Designing a nanobody against acylphosphatase

Acylphosphatase is a small enzyme that hydrolyses acyl phosphates. The site considered here spans a loop, the helix that follows it, and neighbouring strands and turns. Every structure and outcome described is computed, and none rests on a measurement.

The target sequence: MQSKHIVVHGRVQGVFFRASAEDAAGRLGVGGWVRNREDGTVEMVVEGEDDAVEQMIAWAREGSSQAWVSGVDVTDTEPQGHRSFEQT

The starting nanobody: EVQLVESGGGLVQPGRSLTLSCAASGFTSSDPEEGWYRQAPGKQRELVAAIYRAIIYYADSVKGRFTISRDNAKNSIYLQMNSLRPEDTALYYCAREGTRYYDGGRIYWGQGTQVTVSS

Modelled complex:
Amino acid sequence: MQSKHIVVHGRVQGVFFRASAEDAAGRLGVGGWVRNREDGTVEMVVEGEDDAVEQMIAWAREGSSQAWVSGVDVTDTEPQGHRSFEQT
Amino acid sequence: EVQLVESGGGLVQPGRSLTLSCAASGFTSSDPEEGWYRQAPGKQRELVAAIYRAIIYYADSVKGRFTISRDNAKNSIYLQMNSLRPEDTALYYCAREGTRYYDGGRIYWGQGTQVTVSS
């Protein structure tokens, strides 16, 4: 069980990144949330089983099919008990 | 009940123009990502154009020919398609992010409107 805070940079807003992230989170069984930030980045918290979280991070480096990801910042954070993955 | 209603498709000759419209109703989110996808026979559905606040995306194949716009008062988006080519032939879908997850994910789809470009 681990929890990660993730900030995705690039052309990542306006290309259905958030909806794609929710789909990926559902497939992988991770909880957390995703939102678009005012600075143009996509911010996520992802928590769950270690392998599932690592696969979600790998997904985030690719993003939605039309996203162009230039960088991903990942830091550890405390699990908050998210049981589902929500867009905020 | 959420609903997306598309219109404006048809059969046109190459080089001509069409405007697609999509009216949304029943949605409560304030800043959804919205856009147009298309699917040609035997191909995967592809994002053609999208709008989110001031951010606009176009697929490379349509840049300079297609323009997406939004009328917030009518809760509608439009796709102006100029200089149409045979390869633009596809079923065009209006798409909008909702606020809740369901079986099809969080993207809501219209029924699609056919655009056929042939001489």

The target's loop presents Arg11, Gln13, Gly14, Val15 and Phe16, and its helix adds Arg18, Ala19, Glu22 and Asp23. Asn36, Glu38, Gln66 and the chain end around Gln87 complete the site. The nanobody, numbered sequentially, surrounds target Phe16 with its own Glu33, Tyr37, Leu47, Glu97 and Ile107. All changes are to the nanobody, and each mutant is built on and compared with the best design so far.

The first mutant is Thr99Tyr + Arg106Ser, in CDR3. Thr99 has no steady contact, while Arg106 lies against target Gln87 and forms a salt bridge with target Glu22. The prediction is essentially unchanged, and the starting design stays. Ser106 hydrogen-bonds to target Asp23 and the Ala19 backbone, and Tyr99 grazes Gln87. The new bonds may just offset the lost charge pair.

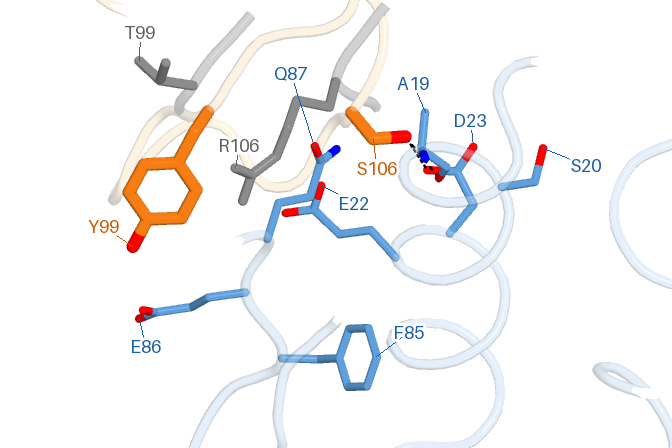
Thr99Tyr + Arg106Ser near target Ala19, Glu22, Asp23 and Gln87, with old side chains gray, new ones orange and target residues blue. Each close-up shows one of several predicted models, with close polar atoms joined by dashes; a bond that most other predictions lack is treated as absent in the text.

Tyr52Ser + Arg53His + Tyr57Lys alters CDR2. Tyr52 touches target Gln13, Gly14 and Asn36, Arg53 pairs with target Glu38, and Tyr57 covers target Arg11, Val15 and Gln66. The result is a predicted loss. The mutant cannot be placed reliably, plausibly because two aromatic surfaces and a salt bridge go at once.

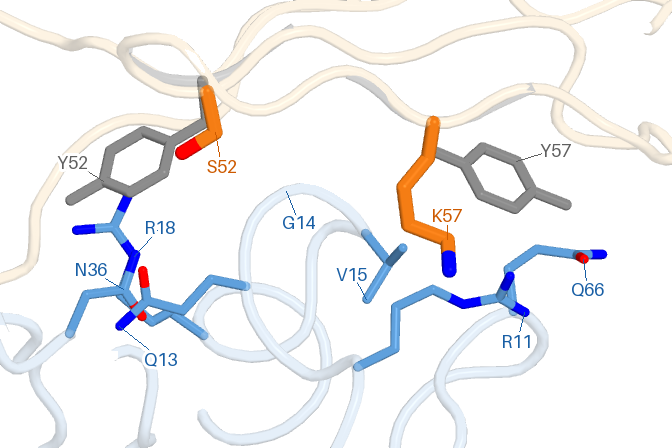
Tyr52Ser + Tyr57Lys laid onto the earlier pose, near target Arg11, Gln13, Val15, Asn36 and Gln66.

In Glu34Met + Tyr57Phe + Glu97Asp, each CDR takes one change. Glu34 grazes target Phe16, Tyr57 hydrogen-bonds to target Gln66, and Glu97 touches target Phe16 and pairs with Arg18. This brings a predicted gain, and all three are kept. Phe57 retains the ring's packing without the hydrogen bond, which therefore seems dispensable. The shorter Asp97 keeps the salt bridge and adds a bond to target Gln87, while Met34 remains peripheral. Elsewhere, nanobody Glu33 gains a bond to the target's Val15 backbone, and Arg106 loses its salt bridge. No single change can be credited.

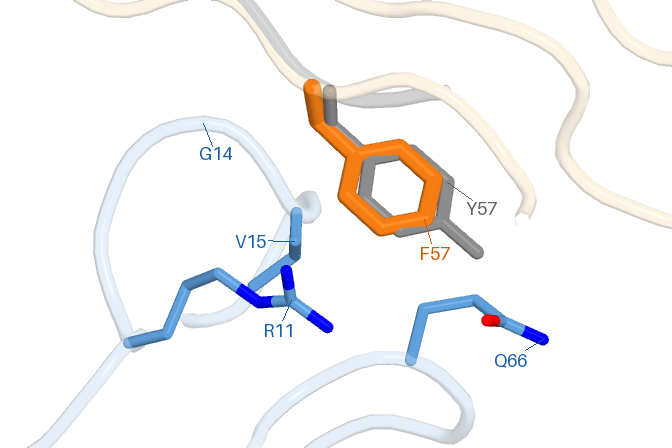
Tyr57Phe beside target Arg11, Gly14, Val15 and Gln66.

Pro32Ala replaces a CDR1 residue with no steady target contact. It gives a predicted loss, so proline stays. Ala32 makes no contact either, and although the CDR3 backbone gains bonds to target Glu22 and Gln87, the contacts do not explain the result.

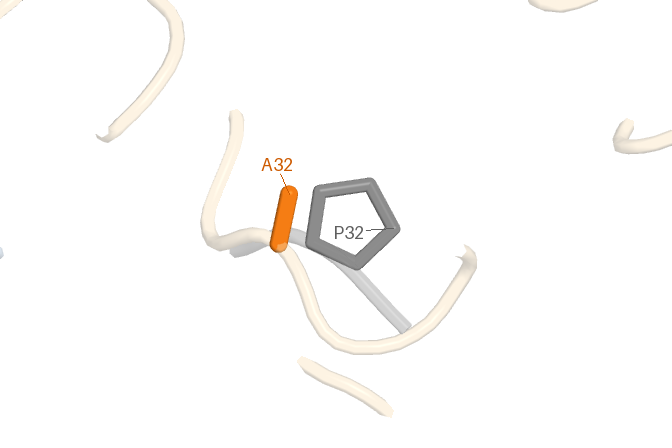
Pro32Ala, with no target residue close enough to draw.

Ala50Ile + Tyr52His changes Ala50, which rests against target Phe16, and Tyr52, which lies on target Gln13 and Asn36. The predicted loss is large, and no dependable binding mode emerges. Branched isoleucine may crowd the space around Phe16, and histidine may cover the loop less well than tyrosine.

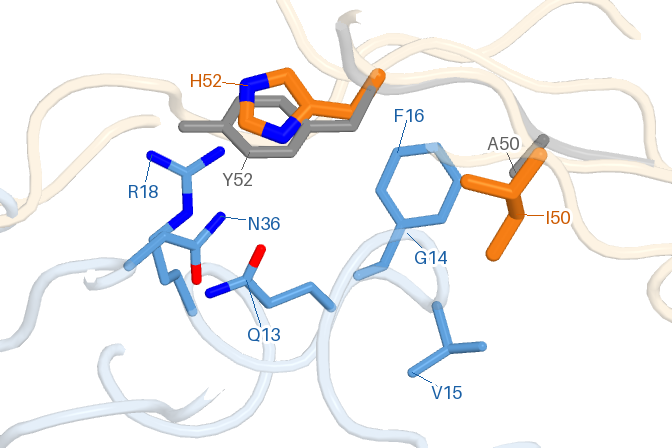
Ala50Ile + Tyr52His laid onto the earlier pose, near target Gln13, Phe16 and Asn36.

Ser30Ile alters a CDR1 serine that makes no lasting contact with the target. A predicted loss follows, and the complex becomes uncertain. Direct contacts offer no explanation, though a hydrophobic side chain here might disturb the loop's shape.

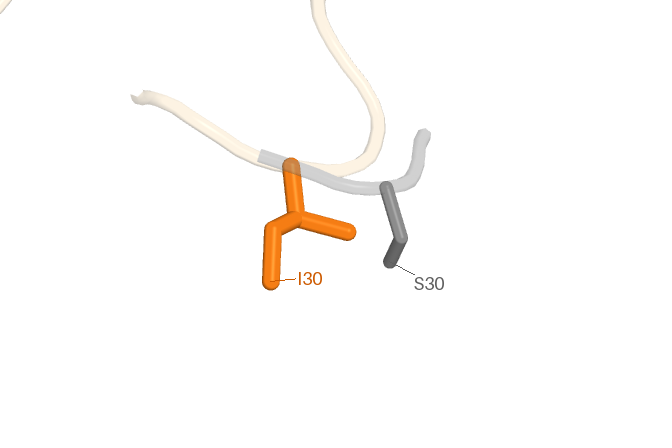
Ser30Ile, with no target residue within drawing range.

Thr99Tyr + Arg106Ser is now made in the design carrying Met34, Phe57 and Asp97. Thr99 still lacks a partner, and Arg106 only brushes target Asp23. This time the pair yields a predicted gain and is carried forward. Ser106 sits against target Ala19 and Glu22 and bonds to Asp23 through both side chain and backbone, while Tyr99 grazes target Gln87. A likely difference is that arginine no longer has a salt bridge to give up.

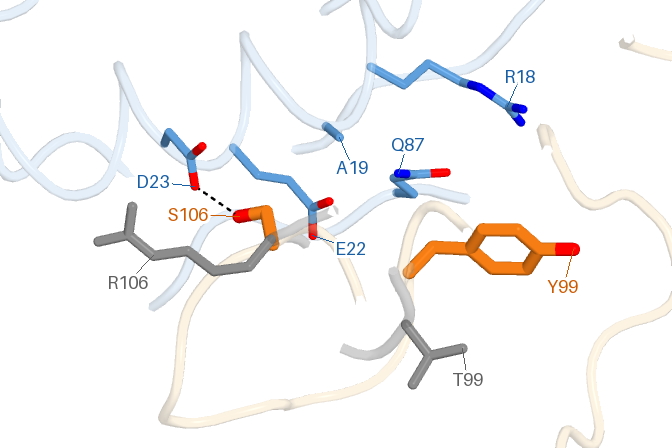
Thr99Tyr + Arg106Ser beside target Arg18, Ala19, Glu22, Asp23 and Gln87.

Glu33Val + Ile107Val involves two residues that touch target Phe16. Glu33 also bonds to the target backbone at Val15 and Phe16 and pairs with Arg18, while Ile107 reaches target Ala19. The mutant shows a large predicted loss and has no reliable placement. A carboxylate is well suited to backbone NH groups beside an arginine, and valine cannot take that role. Shortening residue 107 may also loosen the packing.

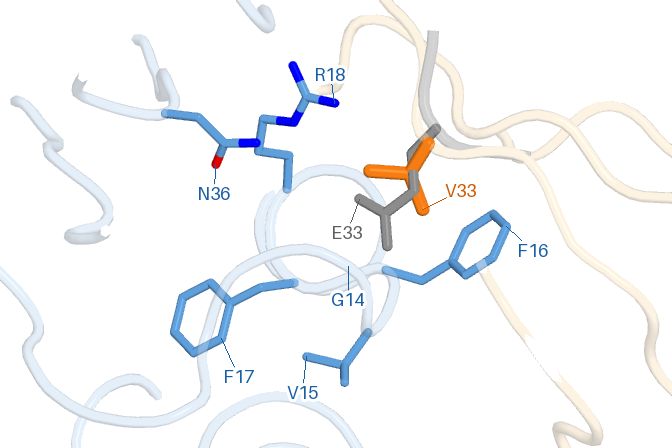
Glu33Val laid onto the earlier pose, near target Gly14, Val15, Phe16 and Arg18.

Tyr101Ser + Gly105Ala lies at the edge of the interface, where Tyr101 has no steady contact and Gly105 brushes target Asp23. A predicted gain makes this the best design so far. Ser101 is likewise free and Ala105 only grazes target Glu22, but the backbones of nanobody Gly98 and Ser106 now bond to target Gln87. Asp97 gives up its bond to Gln87, and Ser106 its backbone bond to Asp23. The benefit may come from how CDR3 settles.

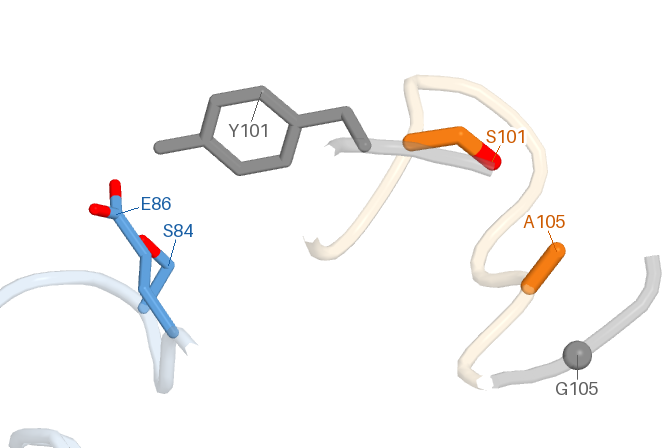
Tyr101Ser + Gly105Ala near target Ser84 and Glu86.

Phe57Asn + Ser106Arg replaces the ring lying on target Arg11, Val15 and Gln66, and the serine touching target Glu22 and Gln87. The outcome is a large predicted loss. Asn57 bonds to the target's Gly14 backbone but keeps only Val15 as a packing partner, and Arg106 meets Glu22 without a salt bridge. Nanobody Gly98 also loses its bond to Gln87. The added polar contacts seem a poor exchange for these.

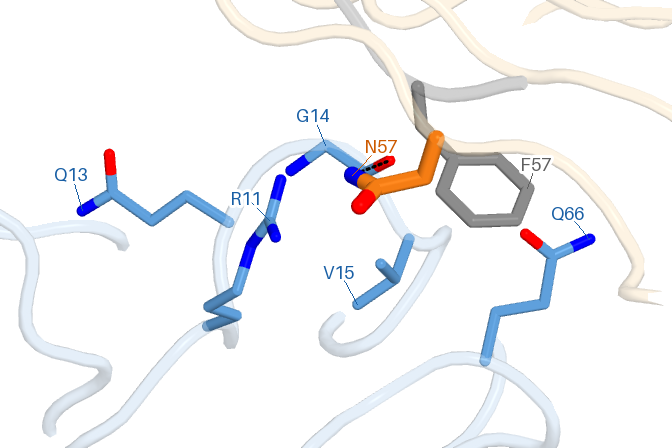
Phe57Asn beside target Arg11, Gly14, Val15 and Gln66.

Pro32Ala returns, now with the revised CDR3, and the proline again has no steady contact. Here it produces a predicted gain and is kept. Ala32 brushes target Arg18, nanobody Arg100 forms a backbone-to-backbone bond with target Gln87, and Ser106 settles against target Asp23, while Glu33 loses its bond to target Gly14. Since the same change earlier gave a loss, its effect probably depends on the neighbouring loop.

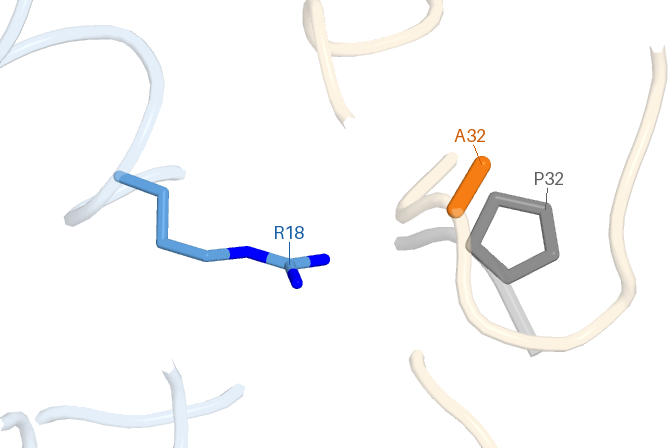
Pro32Ala beside target Arg18.

Tyr52Asp acts alone on the tyrosine that lies against target Gln13 and hydrogen-bonds to Asn36. The prediction is a loss. Asp52 still bonds to Asn36 and forms a salt bridge with target Arg18, but nanobody Asp97 loses both Arg18 and Phe16 and ends up near the like charge of target Glu22. The new acid appears to compete for an arginine that already has a partner, while sacrificing the ring's packing.

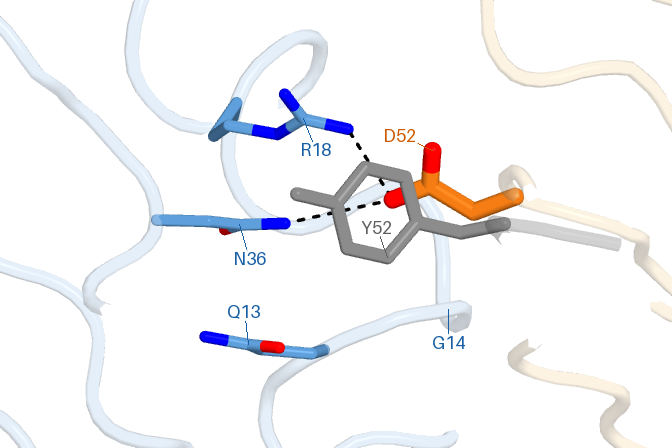
Tyr52Asp beside target Gln13, Gly14, Arg18 and Asn36.

Tyr99Gln + Ser106Tyr changes Tyr99, which by now rests on target Arg18 and Thr88, and Ser106, which contacts target Glu22, Asp23 and Gln87. A large predicted loss results. Gln99 touches Gln87 instead, and Tyr106 stays on the helix but lacks the backbone bond to Gln87. Nanobody Tyr52 also loses its Gln13 contact and Asn36 bond, suggesting a disturbance that spreads across the interface.

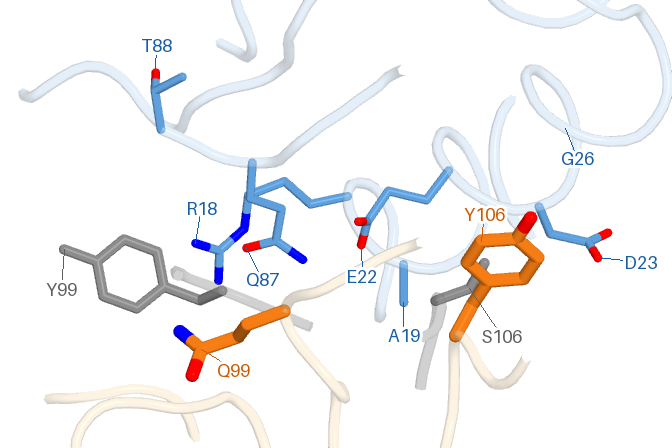
Tyr99Gln + Ser106Tyr near target Arg18, Glu22, Asp23, Gln87 and Thr88.

Glu33Arg + Asp97Trp + Gly104Lys replaces the acid bonded to the target's loop backbone, the acid paired with target Arg18, and a glycine grazing target Glu22. The predicted loss is large, with no trustworthy pose. Arg33 would probably face backbone donors and a positive charge, and Trp97 would add bulk beside Phe16 while leaving Arg18 unpaired.

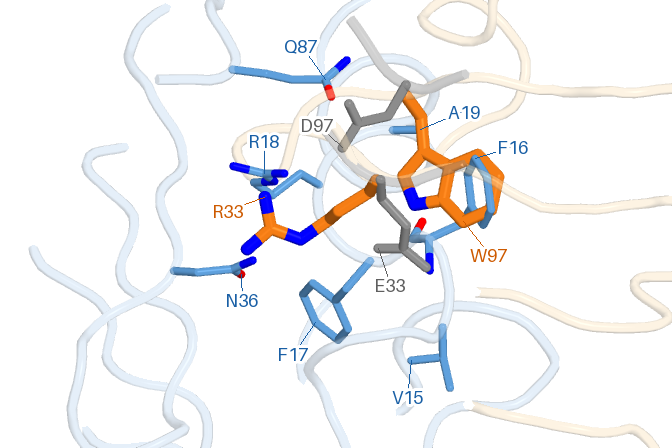
Glu33Arg + Asp97Trp laid onto the earlier pose, near target Val15, Phe16, Arg18 and Gln87.

In Met34Glu + Ala105Pro + Ser106Arg, the methionine grazes target Phe16, the alanine brushes target Glu22 and Gln87, and the serine spans the helix and Gln87. This mutant incurs a large predicted loss. Glu34 still grazes Phe16 and Pro105 has no steady contact. Arg106 bonds to the target's Glu22 backbone but forms no salt bridge. Nanobody Gly98 loses its bond to Gln87 and Tyr99 its packing, so proline, arginine or both may distort CDR3.

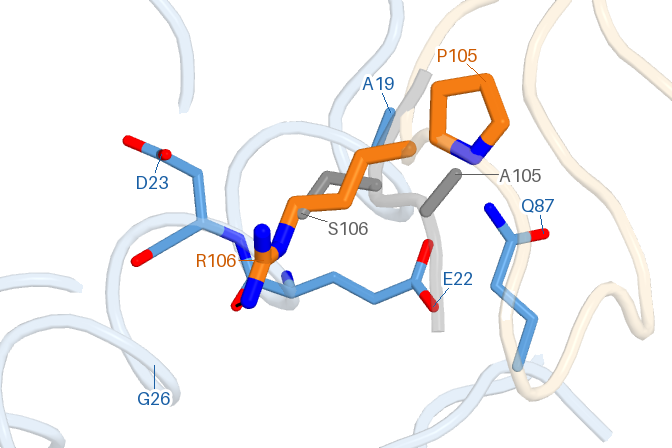
Ala105Pro + Ser106Arg near target Ala19, Glu22, Asp23 and Gln87.

Arg100Lys + Gly104Leu + Ser106Val alters two residues whose backbones bond to target Gln87, Arg100 and Ser106, along with the glycine near target Glu22. It registers a large predicted loss. Lys100 and Leu104 make no steady contact, Val106 lies on the helix without bonding to Gln87, and Tyr99 leaves target Arg18 and Thr88. The extra bulk may pull CDR3 away from the target's chain end.

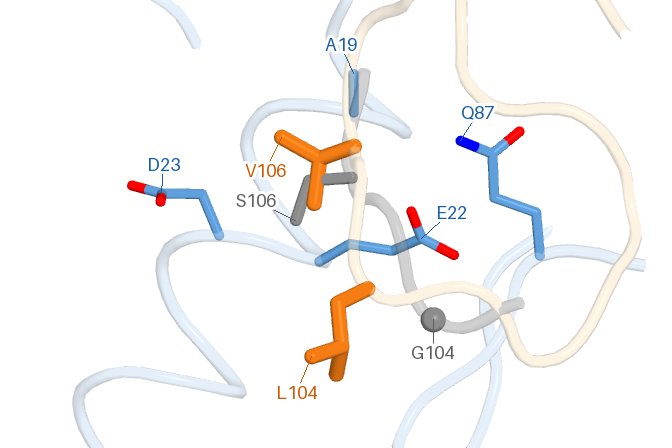
Gly104Leu + Ser106Val near target Ala19, Glu22, Asp23 and Gln87.

The best design overall carries Pro32Ala + Glu34Met + Tyr57Phe + Glu97Asp + Thr99Tyr + Tyr101Ser + Gly105Ala + Arg106Ser. It shows a large predicted gain over the start, with a confidently modelled interface.

Its sequence: EVQLVESGGGLVQPGRSLTLSCAASGFTSSDAEMGWYRQAPGKQRELVAAIYRAIIFYADSVKGRFTISRDNAKNSIYLQMNSLRPEDTALYYCARDGYRSYDGASIYWGQGTQVTVSS

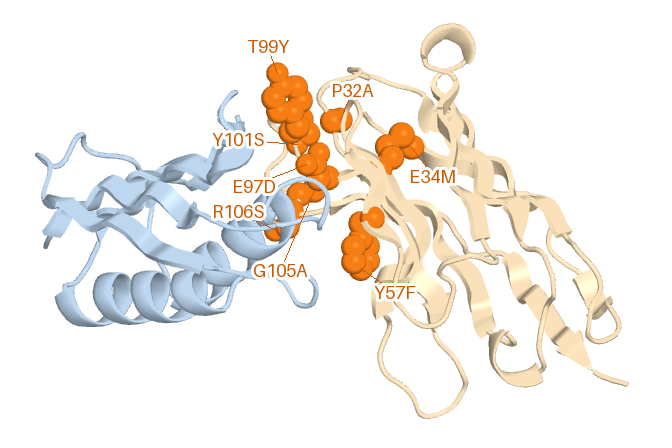
The final complex, with the target pale blue, the nanobody pale orange and side chains that differ from the start as orange spheres.

The predictions favor a binder that encloses target Phe16 with Tyr37, Leu47, Ala50, Ala95 and Ile107, and places two acids alongside: Glu33 for the target's loop backbone and Asp97 for target Arg18. Aromatic rings suit nanobody positions 52 and 57, though only position 52 is tested alone. CDR3 does best with tyrosine at 99, small residues at 104 to 106, and backbone hydrogen bonds to target Gln87.

The predictions argue against removing those acids, adding a competing acid at 52, trading the rings for polar side chains, or adding bulk at 50 or 104 to 106, although most of this evidence comes from combined changes. Alanine at 32 and the Tyr99 and Ser106 pair are favored only once other changes are present, so a change set aside in one design can be worth testing in a later one.